A tryptophan on a helix, with phenylalanine and tyrosine rings nearby and an arginine next door, was the most distinctive residue of this site. The target was a DUF1353 domain-containing protein from Lentisphaerota, and the binder was an antibody Fv. Every structure and binding outcome described here was predicted by computer, and none was measured.

Target: MKIDVHKEDDRGNVYTLLEPLEYMGLTIPAGFESDGASVPRFFWQLVFPPGDSKALHAAFVHDYIYRTHPAGWTRADADKAFRELLIAGGIPARRANLAYYGVRWFGGGSWKEGKK

Starting Fv: VH: EVQLVESGGGLVQPGGSLRLSCAASEFISDEQAFSWVRQAPGKGLEWVSVILSESFALYADSVKGRFTISRDSSKNTLYLQMNSLRAEDTAVYYCARHEPPLPMAYWGQGTLVTVSS VL: DIQMTQPPSPLFASVGDRVTITCRASQSISSYLAWYQQKPGKAPKLLIYKASNLQSGVPSRFSGSGSETEFTLTISSLQPDDFATYYCQQHANFISTFGQGTKVEIK

This is the structural model for those sequences.
């Protein structure tokens, strides 16, 4: 996965996808920006510790689904995919589960702000 | 309406063990979250533990290693296993169900645990 | 841990009074604050969640406001049934913390 990173005053680190990312029938286009907005702020240190990129694949997929509401994907599906991708990226299962419960219980607002 | 009924409280000596039960009137799914909250006589509310799924729970520092929260969905029941009890554990113990975005919307009436010689 | 602070008890009031109870968080909790009412010998009852949302079945004389670190429960016209202890609780994460409680007593 090829990415670019830049910092925005109101968003923090913003990651830009440099080539398309395939996941479970989804194609996330090159140029897609992920800032972790689909993850509640209280769980950011758990998911995105400084200097740690293990969660980036999960963050791109989760942000994309929350923002675009792809056909056949529910919020619950996105949250389950988030957990599995965190684990696959090397996040310990305990942290991945806690992050999963964070988006399950607090992610509804970000989901509603997605695709109209 | 969800109803929660605690049981299993009583008098126990320091160092002893006790298991509390919380029976729910509706089916308990693994996506529901429940807490135990205690209140010592004349004192405020103190959170004890939350169970987020059959395999994932969190505990207050004061009870870590001594208390275990669990659930049995076949019996619509939650448990709090309390080991190595201390006088400071004397309280009314409530079970409560969380609703999104995590307030405790439904409470049982409580069961009294007294830890005394 | 996020600490919750309420004013000292008791708060004395008369039926018909406008009663205001404050709660302060040790760090920002956004709007994730709940208010509970508790009467002697009874379980707590949820009144307000997410700072300002009235729980179903709670009288409209109860309201909540605030965000970040400072929150207020208001009873617009105190009724006899409202003499009780009121607890705030942050619900911004899975490690719940309660304020010490504020008891509303008859003047």

HC and LC mark the binder's heavy and light chains, each numbered sequentially rather than by an antibody scheme. Residues without a chain label belong to the target.

At the start, HC A33, HC H98 and HC P100 lay against the tryptophan, W105, while HC L102 spanned W105 and F106. CDR-H2 met Y101 and the helix leading up to it, and the light chain's contacts included F42, F43 and F106. A script chose the substitutions, and each design was built on and compared with the best one so far, called the reference.

The first design combined HC P100→E in CDR-H3 with LC S96→L in CDR-L3. The proline had rested on W105, and the serine had no stable contact with the target. The result was a better predicted binder and became the reference. HC E100 still lay against W105, but added a salt bridge to R75 and a hydrogen bond to the G108 backbone. LC L96 made no lasting contact. A carboxylate finding polar partners beside the aromatic patch seemed the likelier explanation, although this design did not separate the two substitutions.

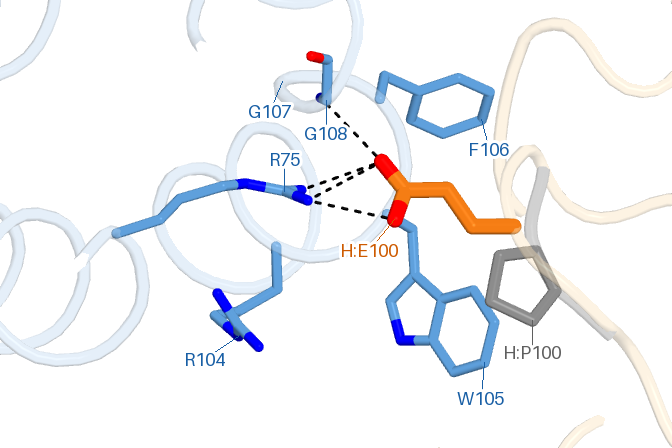
HC P100→E beside target R75, W105 and G108, with the old side chain in gray, the new one in orange and target residues in blue. Throughout, dashed lines are the polar contacts of just the one model drawn; the text follows the consensus of the predictions, so the two can differ.

Next came HC E100→M with HC P101→I, replacing that glutamate and the adjacent proline, which touched F106. Binding was predicted to weaken greatly, and the Fv could not be placed reliably on the target. Losing the charge and a ring that restrained the loop could both have contributed.

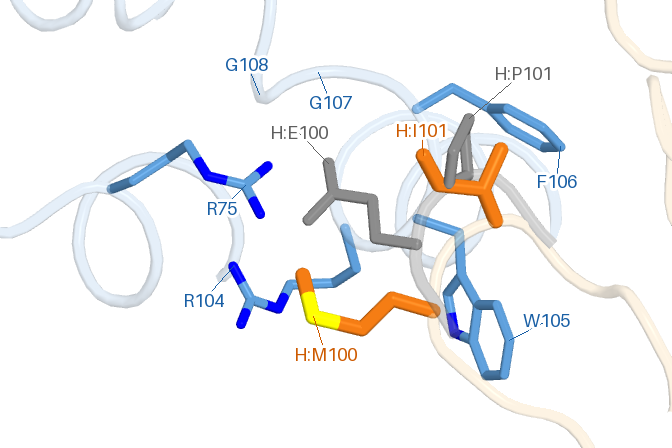
HC E100→M and HC P101→I near target R75, W105, F106 and G108.

HC L102→F changed only the CDR-H3 leucine lying across W105 and F106. It was predicted to strengthen binding and was carried forward. The phenylalanine had the same partners, so the gain probably came from a closer fit, with a broad, flat ring covering the target's aromatics more fully than a branched aliphatic chain.

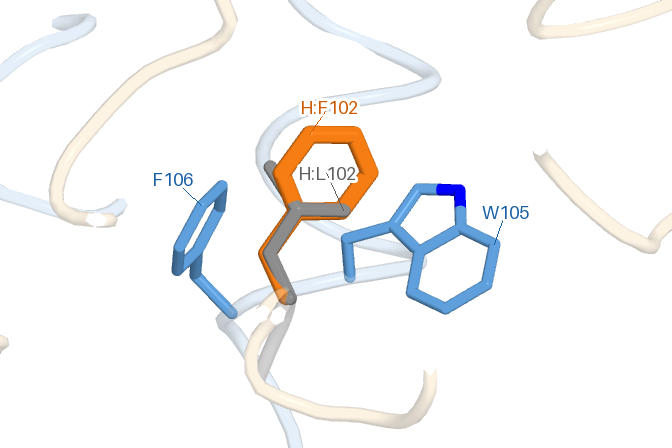
HC L102→F with target W105 and F106.

In the light chain, LC I29→V was paired with LC F94→I. The CDR-L1 isoleucine had only grazed F42, whereas the CDR-L3 phenylalanine sat among F43, Y101, G102, W105 and F106. This design was a far poorer predicted binder. It gave no dependable model of the complex, but a smaller, β-branched residue at LC 94 may have been unable to fill the ring's place. A contribution from LC V29 could not be excluded.

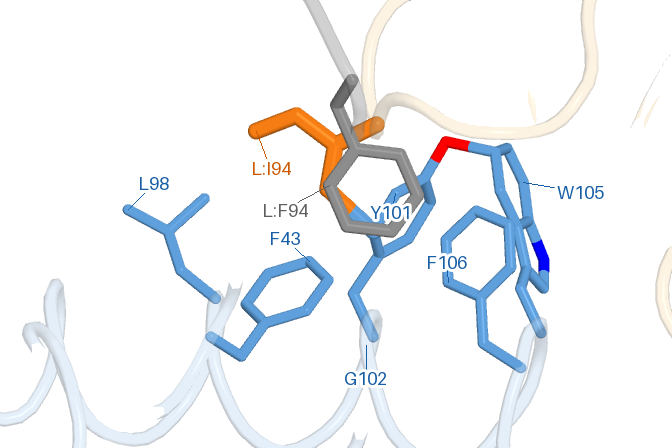
LC F94→I among target F43, Y101, G102, W105 and F106.

HC F56→Y added a hydroxyl to the CDR-H2 ring that lay along R94, N97, L98 and Y101. Predicted binding was essentially unchanged, and the reference kept its phenylalanine. The tyrosine preserved those contacts and formed a hydrogen bond to the R94 backbone, which perhaps only repaid the cost of taking the hydroxyl out of water.

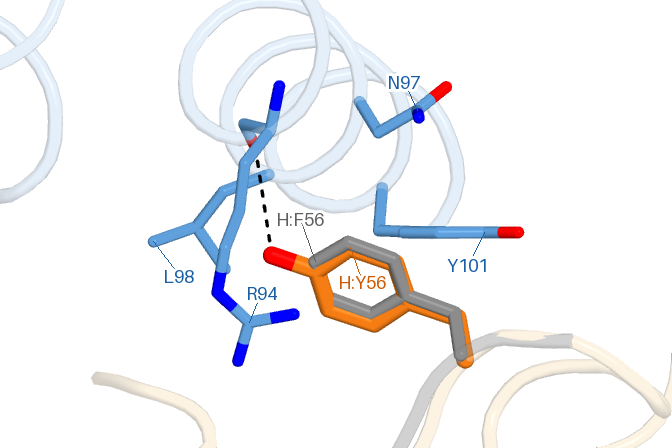
HC F56→Y alongside target R94, N97, L98 and Y101.

LC S28→Q and LC F94→W replaced a CDR-L1 serine that brushed F42 and the ring seated between F43 and the W105 helix. The pair was expected to be a weaker binder. LC Q28 had no consistent contact, while LC W94 reached the same residues as the phenylalanine had. The contacts therefore did little to explain the loss, though the bulkier indole may have fitted less comfortably.

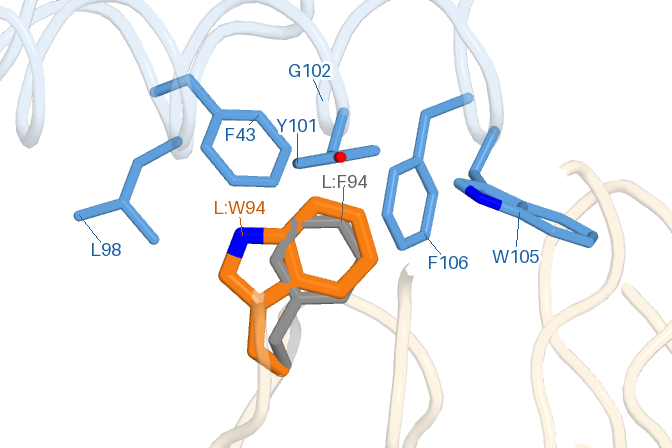
LC F94→W with target F43, Y101, G102, W105 and F106.

HC E100→P restored the starting proline in place of the glutamate that engaged R75, W105 and G108. With it came LC N93→T, at a CDR-L3 position in light contact with F42, F43 and F106. Together they were predicted to weaken binding. The proline kept only the W105 contact, and the threonine just skimmed F42. The missing salt bridge and hydrogen bond were a plausible cause, with the threonine's share unknown.

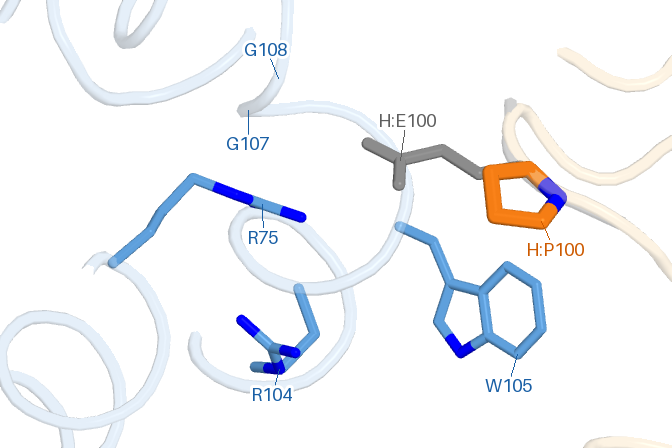
HC E100→P near target R75, W105 and G108.

Another design joined HC F102→G to LC S31→K. The phenylalanine had covered W105 and F106, and the CDR-L1 serine had no regular partner. A much poorer predicted binder resulted, with no trustworthy placement on the target. Glycine removed the ring and probably loosened CDR-H3, though the added lysine might also have mattered.

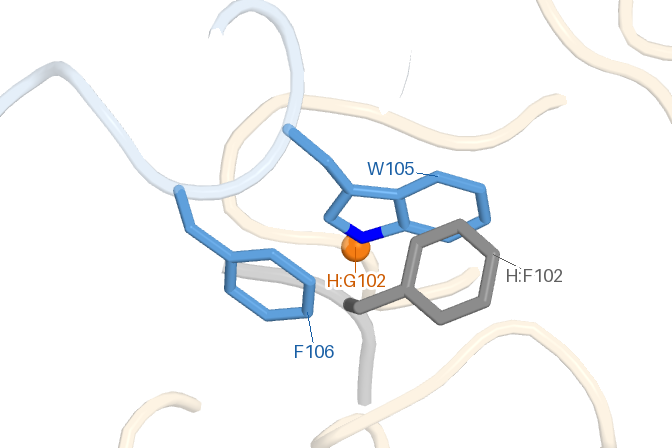
HC F102→G with target W105 and F106.

HC P101→G and LC N93→L altered two residues with only glancing contacts in the reference, the proline with W105 and F106, and the asparagine with F42, F43 and F106. This combination was expected to bind more weakly. HC G101 made a backbone-to-backbone hydrogen bond with W105, and LC L93, LC S30 and LC Y32 all settled against F42, but HC E100 lost its packing against W105. A more flexible CDR-H3 or a shift toward F42 may have cost more than the new contacts returned.

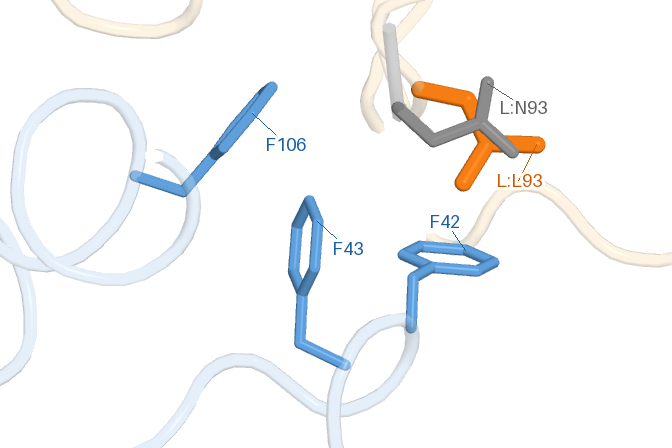
LC N93→L beside target F42, F43 and F106.

HC A57→S, at a CDR-H2 alanine that just reached R94, was then tried with HC E100→P, again replacing the partner of R75, W105 and G108. The design was a poorer predicted binder. The serine held no contact and the proline touched only W105. Since the reversion had now lost ground with two different companions, the glutamate's polar interactions looked more likely to matter.

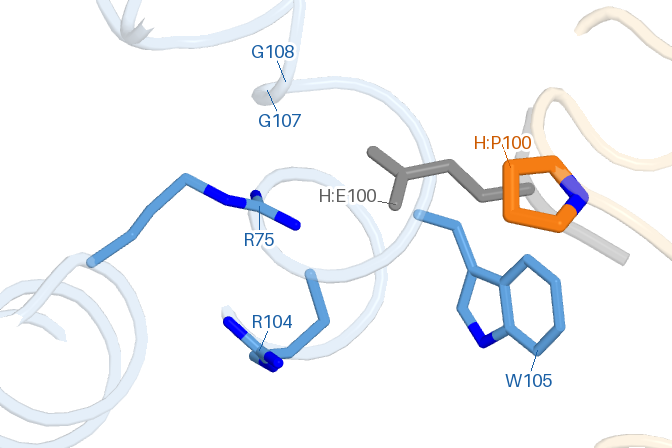
HC E100→P with target R75, R104, W105 and G108.

HC L52→F and HC P103→Y introduced aromatic rings into CDR-H2 and CDR-H3. The leucine had leaned on Y101, and the proline had no persistent contact. These substitutions were predicted to strengthen binding, and both entered the reference. HC F52 reached W105 as well as Y101, while HC Y103 made no stable contact. Elsewhere, HC E31 gained a salt bridge to R104 and HC P101 closed on F106, but HC S53 lost its hydrogen bond to Y101 and LC F94 came off W105. The larger ring may have helped by bridging the target's aromatics, or the tyrosine by reshaping CDR-H3; neither was tested alone.

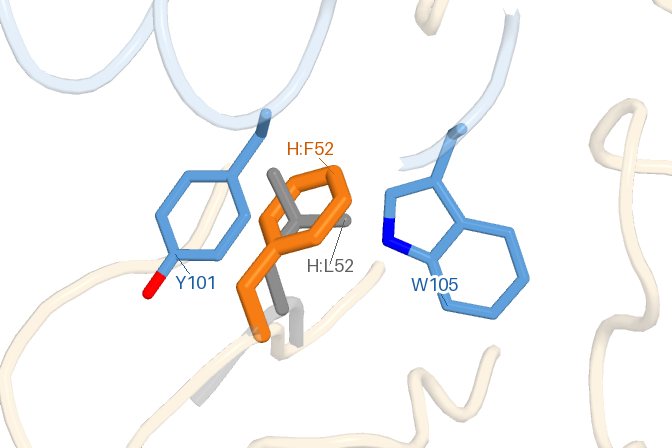
HC L52→F with target Y101 and W105.

On that reference, HC P101→L replaced the proline resting on F106, and LC F94→H replaced the ring touching F43, Y101, G102 and F106. The expected result was a much weaker binder, and no reliable binding geometry emerged. Histidine, being smaller and more polar, probably suited this hydrophobic spot poorly, and losing the proline may also have unsettled CDR-H3.

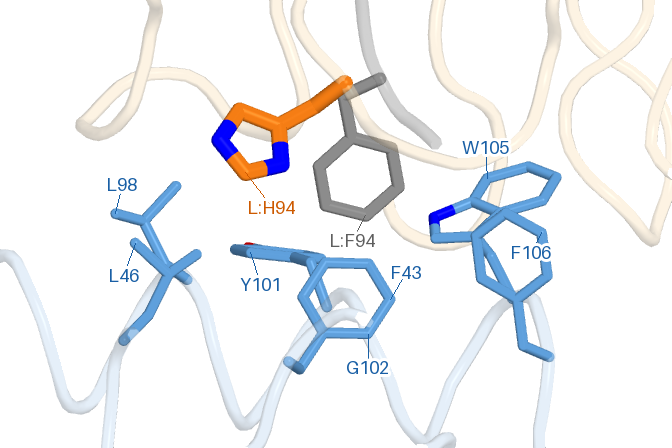
LC F94→H among target F43, L46, Y101, G102 and F106.

HC F102→V, made alone, exchanged the ring on W105 and F106 for a short branched side chain. It was predicted to weaken binding sharply. The valine touched F106 but no longer W105, and HC L58 lost its contact with L98. With phenylalanine also ahead of leucine, this position appeared to need reach and surface area as well as hydrophobicity.

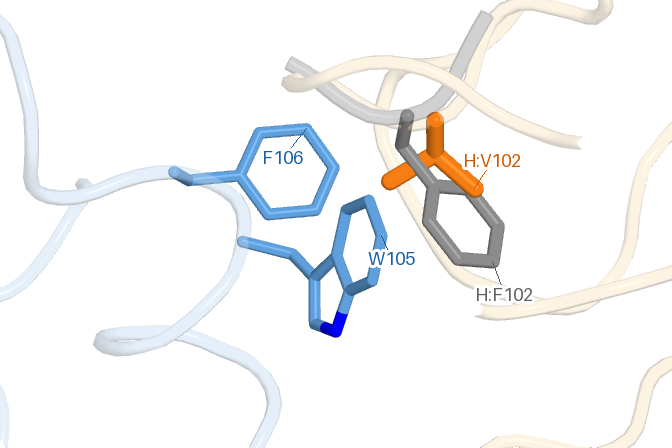
HC F102→V with target W105 and F106.

HC F52→W and LC Y32→W enlarged the CDR-H2 ring on Y101 and W105 and the CDR-L1 ring on F42 and F106. This was a far poorer predicted binder. HC W52 kept its partners, but LC W32 lost F106 and only grazed F42. The visible damage was thus in the light chain, although crowding by either indole could have been responsible.

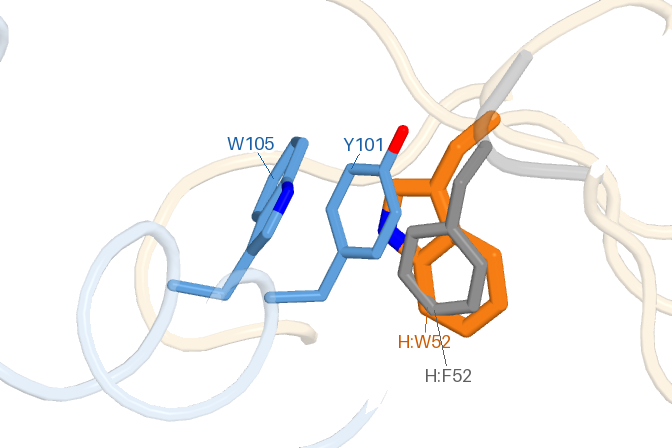
HC F52→W with target Y101 and W105.

HC E100→R reversed the charge of the residue that paired with R75, lay on W105 and bonded to G108. On its own, it was predicted to weaken binding. The arginine stayed on W105 and hydrogen-bonded to the R104 backbone, and LC F94 regained W105. However, a positive charge now sat close to R75 and R104, and trading a salt bridge for repulsion probably outweighed those gains.

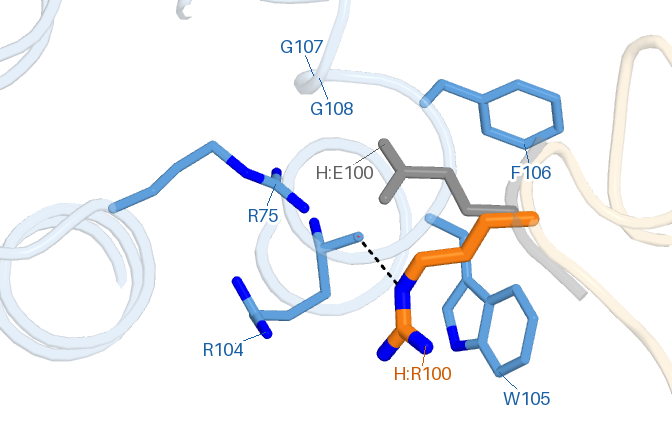
HC E100→R near target R75, R104, W105 and G108.

The best design overall carried HC L52→F, HC P100→E, HC L102→F, HC P103→Y and LC S96→L. It was a far better predicted binder than the starting Fv, and its interface was modelled with confidence.

Final Fv: VH: EVQLVESGGGLVQPGGSLRLSCAASEFISDEQAFSWVRQAPGKGLEWVSVIFSESFALYADSVKGRFTISRDSSKNTLYLQMNSLRAEDTAVYYCARHEEPFYMAYWGQGTLVTVSS VL: DIQMTQPPSPLFASVGDRVTITCRASQSISSYLAWYQQKPGKAPKLLIYKASNLQSGVPSRFSGSGSETEFTLTISSLQPDDFATYYCQQHANFILTFGQGTKVEIK

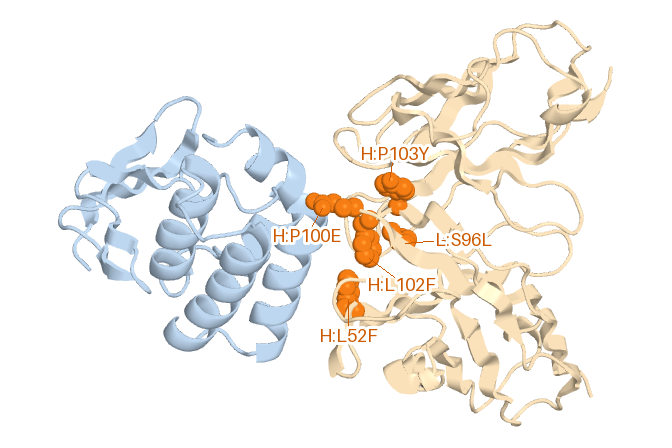
The whole final complex, with the target in pale blue, the binder in pale orange and the side chains that differ from the start as orange spheres.

For this target, the predictions favored aromatic rings of the right size around Y101, W105 and F106. The clearest case was phenylalanine at HC 102, which outdid both leucine and valine in single substitutions. Phenylalanine was also favored at HC 52 and LC 94, though only paired substitutions supported that, and HC 56 accepted phenylalanine or tyrosine. HC A33 and HC H98 completed the packing on W105, HC P101 met F106, HC L58 met L98, and LC Y32 and LC A92 covered F42. At the basic edge of the patch, the models favored glutamate at HC 100, reaching R75 and the G108 backbone, with HC E31 opposite R104.

The predictions argued against a positive charge at HC 100 or a small residue at HC 102. Less directly, they also disfavored neutral replacements for HC E100, removing the proline at HC 101, putting isoleucine or histidine at LC 94, and enlarging the contact rings to tryptophan.